Scientist: The target is a Bacillus phage tail spike protein, possibly just one domain: MSKANHLLHIVDYKTDQIIGVIQEKNYWNDIRQWEIKNNIDQLEFNTMDGTKESAKLMQQNLIVKQTRDGTFVSYVITESEQDATDRSKKIHALGEHTKLKKAAVIKPQTLQA

The starting binder is a nanobody: QVQLVESGGGLVQPRGSLRLSCAASGFTGRPLAMSWYRQAPGKEREMVSTIFSGGGGTNYSDSVKGRFTISRDNAKNTVYLHMNSLKPEDTAVYYCNAWTIRGSPWGQGTQVTVSS

The predicted pose of the binder on its target:
């Protein structure tokens, strides 16, 4: 897959539009914790603090990424932590897949009759 | 009501070119992403290419990288797939998909057949 497949898209919760993009080289320590049994889907990652893009990583905004099979997952940013020693920002976000699945989203792979 | 209408498919010789179009209508805002998928007989549907809104870039599967180009005309709400250097392995029904926070509708597909 190309490098574009590893982009993190920042979505403004008020407009539902992409307002920023974090390229793979600009984030690290990305961890997805996904446990179906416990209804857990969480995303964490680090990025540089003080950038135009990192300033958009605000509570309630979304992180959207495309998985290898082409489907999309979205996470609501819940908190951020700044680390002054390396000028980084750590983002915590919770998956929105259950809410989207039930209320608004038709499954991407099975839309046909 | 939201609609995606694909067009531009057809029969083409190997190493030929085609341009597929996906016209979108009925969306309240722009979809976050527009994608092309394809499905050949007896195979699983696979992602071909994606274009993200707002300058979010493009994505290609390895099998089409360098041969296909996805583009968007925002004025027409239309996404294109420019297919060059076509191979028999590219034969499939090509589907357009739009992704939004509120839903991910699909078009009905357009057939592309590459045969000598």
């Amino acid at each position: 897959m190309s490098k574009a497949n590893h982009l993190l898209h920042i979505v403004d919760y008020k407009t539902d539009q992409i307002i920023g993009v974090i390229q793979e080289k600009n984030y690290w320590n990305d961890i997805r914790q996904w446990e179906i049994k416990n209804n857990i889907d969480q995303l964490e990652f680090n990025t540089m603090d003080g950038t135009k893009e990192s300033a958009k990583l605000m509570q309630q905004n979304l992180i959207v990424k495309q998985t290898r099979d082409g489907t999309f997952v979205s996470y609501v940013i819940t908190e951020s932590e700044q680390d002054a020693t390396d000028r980084s920002k750590k983002i915590h976000a919770l998956g929105e897949h259950t809410k989207l699945k039930k209320a608004a989203v038709i499954k991407p792979q099975t839309l046909q009759a | 009501q939201v609609q995606l209408v694909e067009s531009g498919g057809g029969l083409v010789q190997p190493r030929g070119s085609l341009r597929l179009s996906c016209a979108a209508s009925g969306f309240t805002g722009r979809p976050l992403a527009m994608s092309w998928y394809r499905q050949a007989p007896g195979k699983e549907r696979e992602m071909v290419s994606t274009i993200f809104s707002g300058g979010g870039g493009t994505n290609y599967s390895d099998s089409v990288k360098g041969r296909f180009t996805i583009s968007r005309d925002n004025a027409k709400n239309t996404v294109y797939l420019h297919m060059n250097s076509l191979k028999p392995e590219d034969t499939a029904v090509y589907y357009c998909n739009a992704w939004t926070i509120r839903g991910s509708p699909w078009g009905q597909g357009t057939q592309v057949t590459v045969s000598s």

Numbering is sequential along each chain. How does it sit?

Colleague: Mostly against the target's strands. The binder's A33, F52 and W99 gather around target F72, while T50 and N59 hydrogen-bond to target Q66. Framework residues Y37 and M47 meet target G70. Every structure and outcome here is a computed prediction, with no lab measurement behind it.

Scientist: The first step combines A33G, S35T and S53I. In CDR1, A33 rests on target F72, and S35 grazes target Q66 and F72. CDR2's S53 brushes target Q17 and I18. How would affinity compare?

Colleague: Predicted affinity is far lower, with no reliable pose. Losing alanine's methyl may matter, but the three changes cannot be separated.

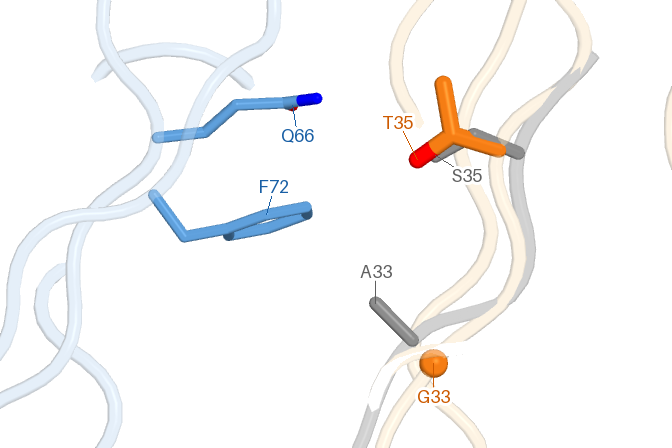
S35T and A33G overlaid on the earlier pose near target Q66 and F72, with old side chains gray, new ones orange and target residues blue. Here and below, any dashes link polar atoms that lie close in one sampled model; the text goes by what most predictions agree on, which may be fewer bonds.

Scientist: Would G29L, L32F and A33P help engagement? In CDR1, G29 skims target Q17, L32 lies against target V11 and Q17, and A33 meets target F72.

Colleague: No, they are predicted to hinder it greatly, and the placement becomes uncertain. Together they might distort the loop.

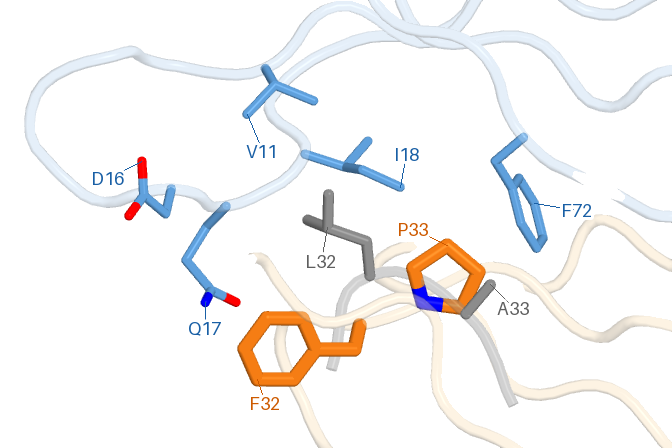
L32F and A33P overlaid on the earlier pose near target V11, Q17 and F72.

Scientist: CDR3's R102 only brushes target D16. Which way would binding move with R102I?

Colleague: Downward, in the prediction, with no dependable pose. So faint a contact explains little, though isoleucine may be poorly suited beside an aspartate.

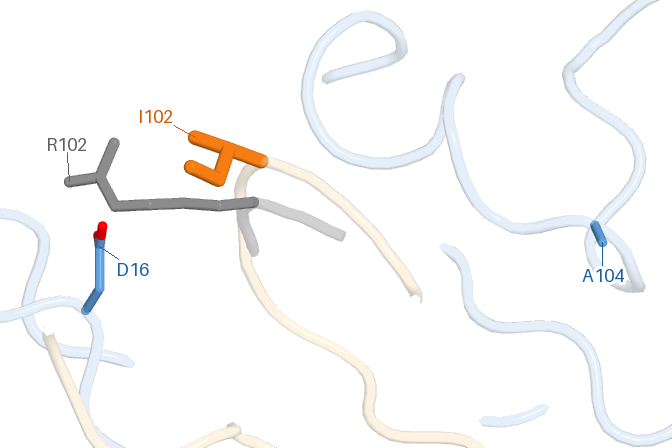
R102I near target D16 and A104.

Scientist: CDR2's F52 sits against target H9, I18, Q66 and F72. Would F52Y make a poorer binder?

Colleague: Yes, a far poorer one is predicted, without a settled pose. Perhaps the added hydroxyl is buried with no hydrogen-bond partner.

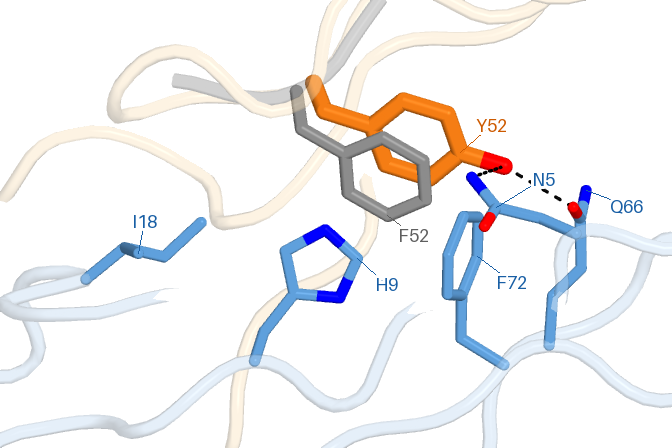
F52Y among target H9, I18, Q66 and F72.

Scientist: Imagine S35Y alone, replacing the serine that grazes target Q66 and F72. How does affinity compare?

Colleague: It is computed to be much lower, and the docking is uncertain. A large ring probably cannot fit there.

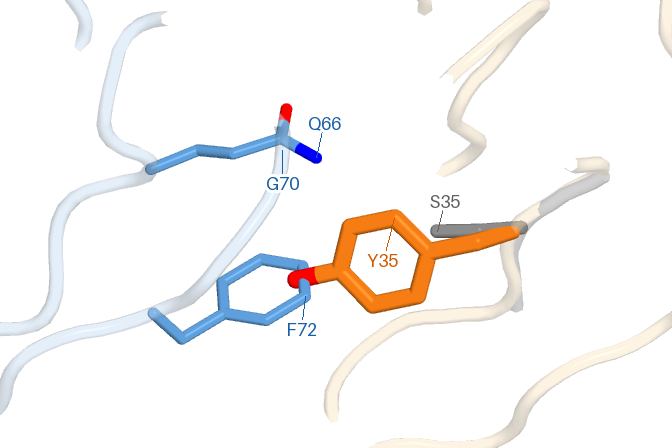
S35Y overlaid on the earlier pose near target Q66, G70 and F72.

Scientist: CDR2's T50 touches and hydrogen-bonds to target Q66. Would T50Q help?

Colleague: No, it is expected to hinder binding severely, leaving no trustworthy pose. Glutamine can hydrogen-bond too, but may overshoot a partner that threonine already reaches.

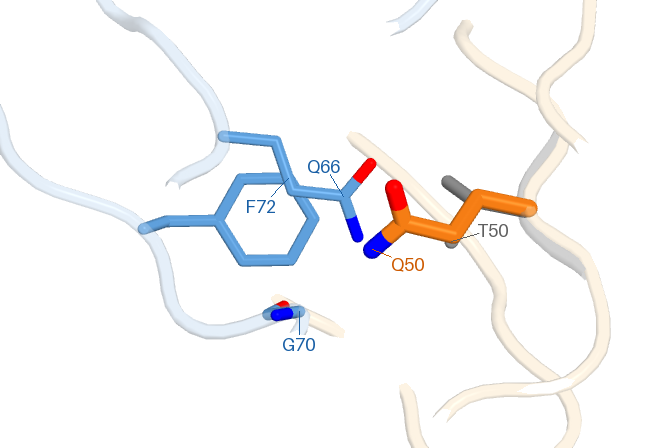
T50Q overlaid on the earlier pose near target Q66, G70 and F72.

Scientist: Where would binding go with L32Y, replacing the leucine against target V11 and Q17?

Colleague: Downward, the prediction says, and the placement is doubtful. A rigid aromatic ring may fit this spot less well than leucine.

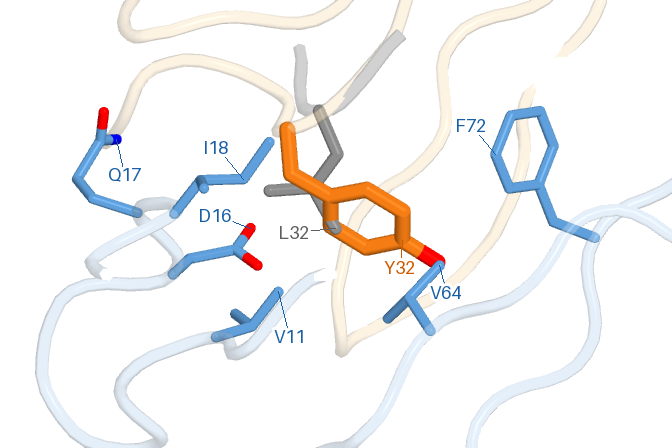
L32Y near target V11, Q17 and I18.

Scientist: Suppose A33M, G56Y and S104V. A33 rests on target F72, CDR2's G56 skims target L7, H9 and V21, and CDR3's S104 lies at the interface's fringe. A poorer binder?

Colleague: Yes, predicted to be far poorer, with no convincing pose. Crowding is plausible, but no single change can be blamed.

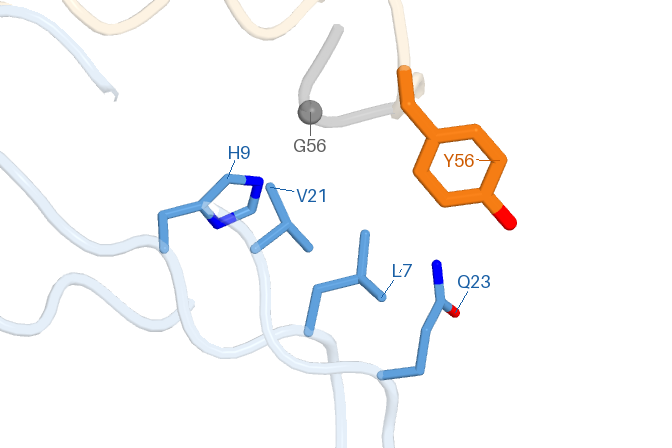
G56Y near target L7, H9, V21 and Q23.

Scientist: CDR2's N59 touches target A4 and hydrogen-bonds to target N5 and Q66. How would N59K compare?

Colleague: Modelled affinity is far lower, and no clear arrangement emerges. Asparagine both donates and accepts hydrogen bonds, whereas the longer lysine only donates, which probably disrupts that network.

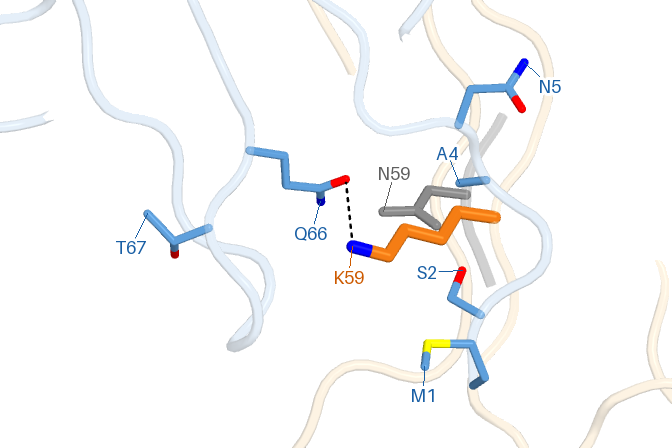
N59K near target A4, N5 and Q66.

Scientist: Would F52K help, replacing the ring among target H9, I18, Q66 and F72?

Colleague: No, predicted engagement suffers badly, and the pose is unreliable. Lysine likely gives up ring packing while putting charge into a largely nonpolar site.

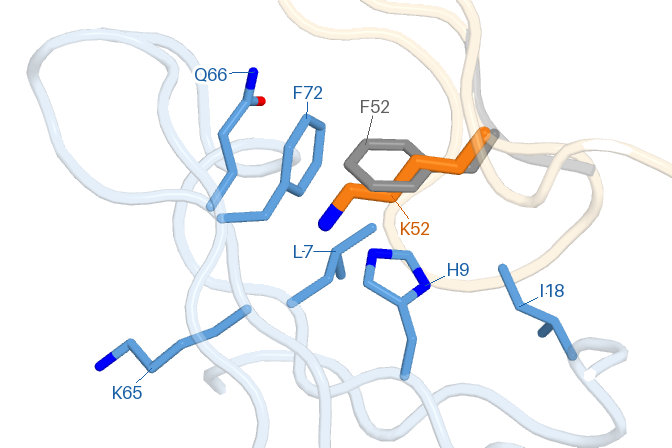
F52K overlaid on the earlier pose near target H9, I18, Q66 and F72.

Scientist: CDR3's W99 lies on target V64 and F72. Which way does binding move with W99Y?

Colleague: Sharply upward, in the prediction, so this becomes the running best. Y99 touches the same two residues, and the pose shifts. The contacts don't explain the gain, though a smaller ring may let the binder seat better.

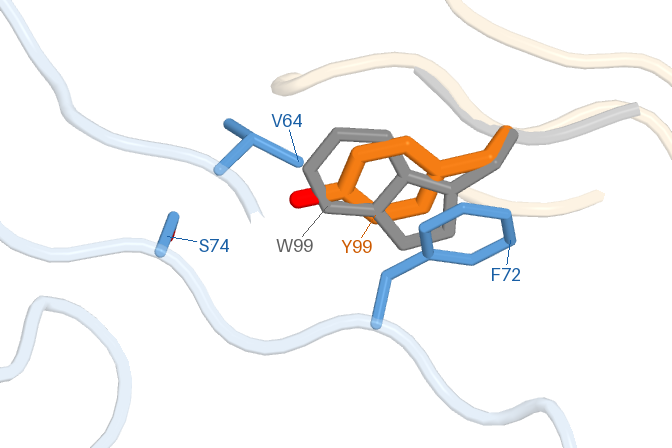
W99Y beside target V64, F72 and S74.

Scientist: CDR2's G57 makes no lasting target contact. Would adding G57Y make a poorer binder?

Colleague: No, a better one is predicted, and it joins the running best. Y57 covers target L7 and V21 and hydrogen-bonds to target Q23. The pose shifts, and the binder's G56 loses a backbone hydrogen bond to target H9, but the new packing probably outweighs that.

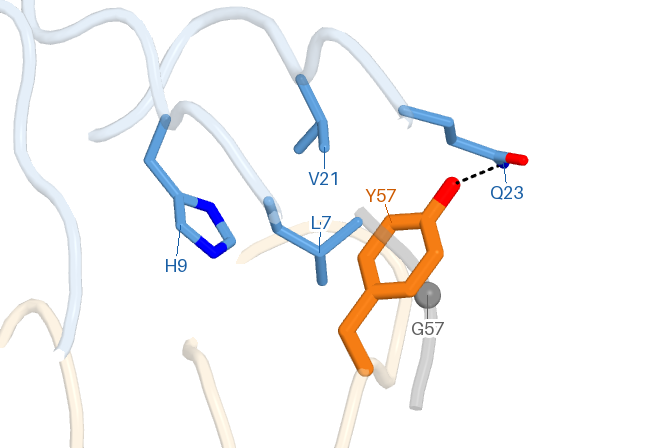
G57Y beside target L7, V21 and Q23.

Scientist: Imagine the running best with G29R, where glycine skims target Q17. How does affinity compare?

Colleague: Predicted affinity is comparable, so the change is not kept. The pose shifts, and R29 lies against target T15 and D16, forms a salt bridge with D16 and hydrogen-bonds to target K14's backbone. The cost of shedding water and fixing a flexible side chain may cancel these gains.

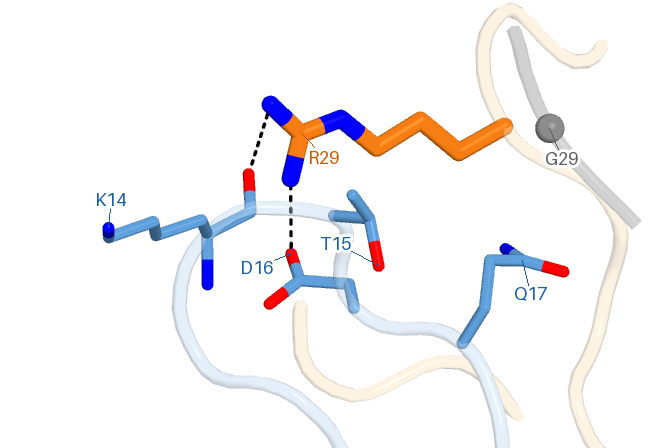
G29R beside target K14, T15 and D16.

Scientist: Would G29R help together with F52W and G55Y? G29 skims target Q17, F52 meets target H9, I18, Q66 and F72, and CDR2's G55 has no regular partner.

Colleague: Yes, the set is predicted to help, and all three enter the running best. R29 makes the same contacts as in the previous step. W52 keeps target H9, I18 and F72, exchanging Q66 for V64 and K65. Y55 lies along target I18 through V21 and hydrogen-bonds to I19's backbone, while the binder's T50 gains target F72. Since G29R alone is neutral, broader aromatic packing is the likely cause, though neither ring is tested alone.

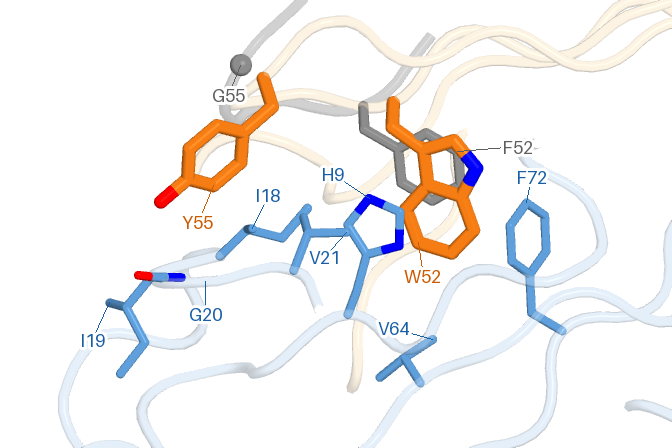
F52W and G55Y near target H9, I18 through V21, V64 and F72.

Scientist: R102 now has no persistent target contact. Where would R102Q take binding?

Colleague: Probably nowhere: the prediction stays flat, and the running best stands. Q102 hydrogen-bonds to target D16, and the binder's I101 gains target L62. Glutamine may suit this polar edge better than isoleucine without adding net strength.

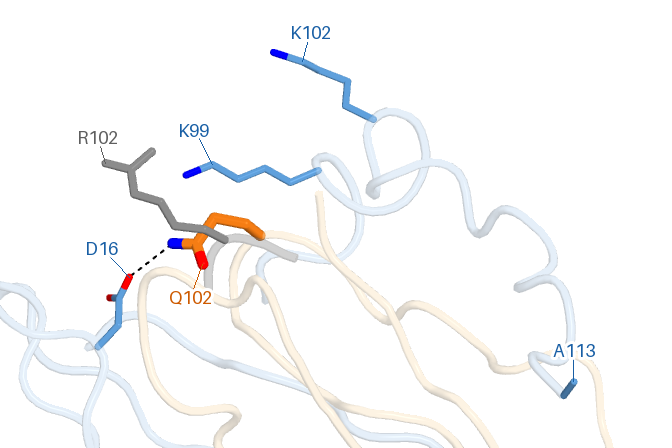
R102Q near target D16, K99 and K102.

Scientist: Suppose Y57M, Y99V and I101K. Y57 meets target L7, V21 and Q23, Y99 covers target V64 and F72, and CDR3's I101 touches target D16. A poorer binder?

Colleague: Yes, by the prediction. M57 keeps only target L7, and V99 only target F72. K101 adds target L62 and a salt bridge to target D16. The pose shifts, separating the binder's L32 from target Q17 and its T50 from target F72. Lost packing may outweigh the charge pair, though the changes are not isolated.

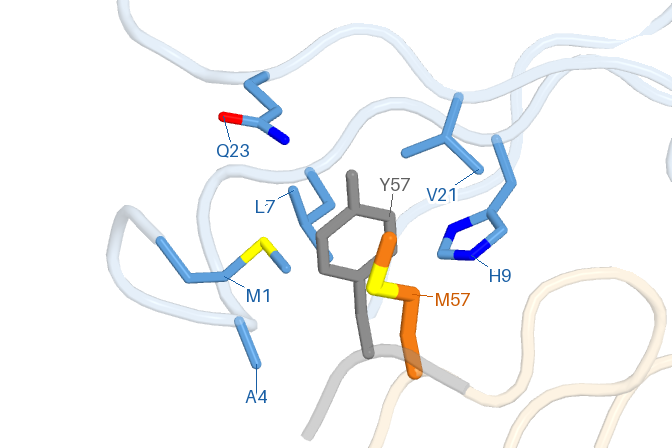
Y57M near target L7, V21 and Q23.

Scientist: How would Y57V, I101L and S104N compare? Y57 meets target L7, V21 and Q23, I101 touches target D16, and S104 has no stable contact.

Colleague: Predicted affinity is roughly unchanged, so none is kept. V57 touches target L7 and H9, L101 reaches target D16 and L62, and N104 stays unengaged. Tyrosine at 57 seems replaceable, at least in this combination.

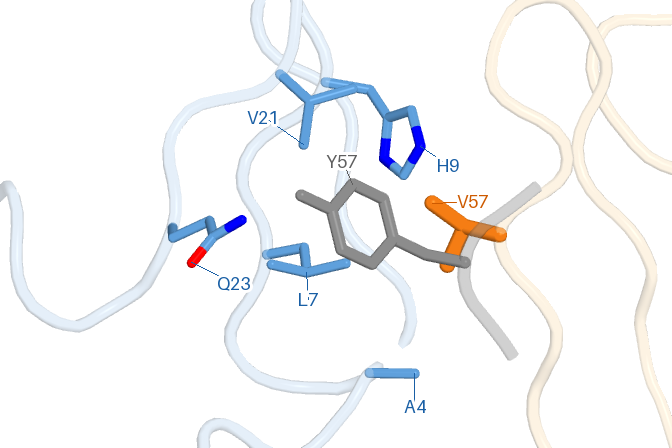
Y57V near target L7, H9, V21 and Q23.

Scientist: Would R29Y, S35N and I101L help? R29 engages target K14, T15 and D16, S35 grazes target Q66 and F72, and I101 touches target D16.

Colleague: No, predicted engagement seems unaffected, and the running best stays. Y29 only brushes target T15 and Q17, N35 meets target F72, and L101 again adds target L62. The lost salt bridge may matter little, or the new contacts may compensate.

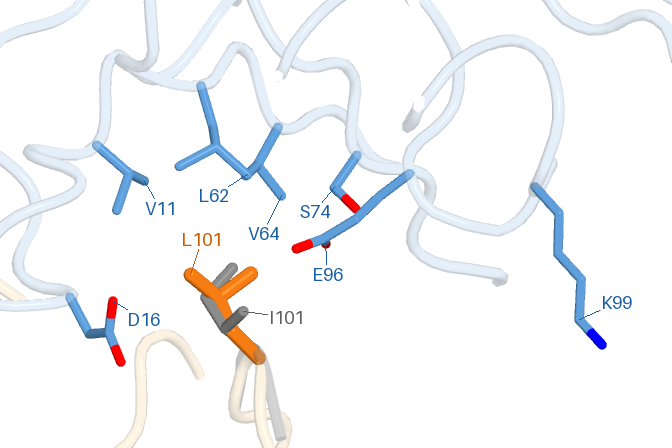
I101L near target D16, L62 and V64.

Scientist: Which design is best overall?

Colleague: The one carrying G29R, F52W, G55Y, G57Y and W99Y. It has a confidently modelled interface and is predicted to bind far better than the start: QVQLVESGGGLVQPRGSLRLSCAASGFTRRPLAMSWYRQAPGKEREMVSTIWSGYGYTNYSDSVKGRFTISRDNAKNTVYLHMNSLKPEDTAVYYCNAYTIRGSPWGQGTQVTVSS

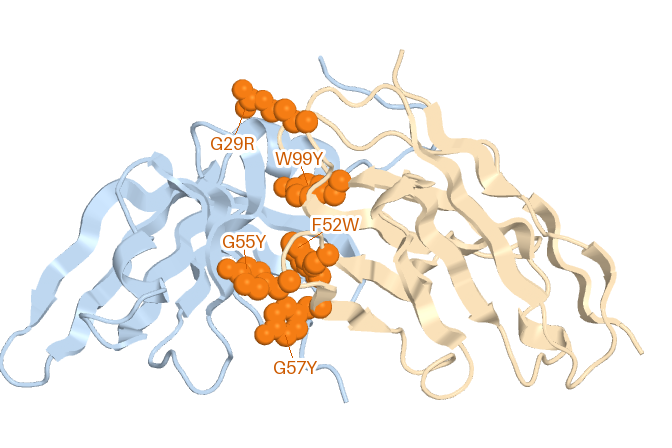
The final complex, with the target pale blue, the binder pale orange and side chains that differ from the start as orange spheres.

Scientist: So what does this target want from a binder?

Colleague: The predictions favor aromatic packing across its strands. Tyrosine at binder position 99, over target V64 and F72, gives the largest gain. Position 52 suits phenylalanine or tryptophan against target H9, I18 and F72. Tyrosine at 55, introduced in combination, covers target I18 through V21. Position 57 benefits from a side chain reaching target L7, with tyrosine the best supported.

They also favor keeping the binder's short, polar T50 and N59 beside target Q66, along with L32 and probably A33. Extra salt bridges to target D16 show no clear benefit. The changes to avoid are tyrosine or lysine at binder position 52, tyrosine at 32 or 35, glutamine at 50, lysine at 59 and isoleucine at 102, all tested only on the starting design.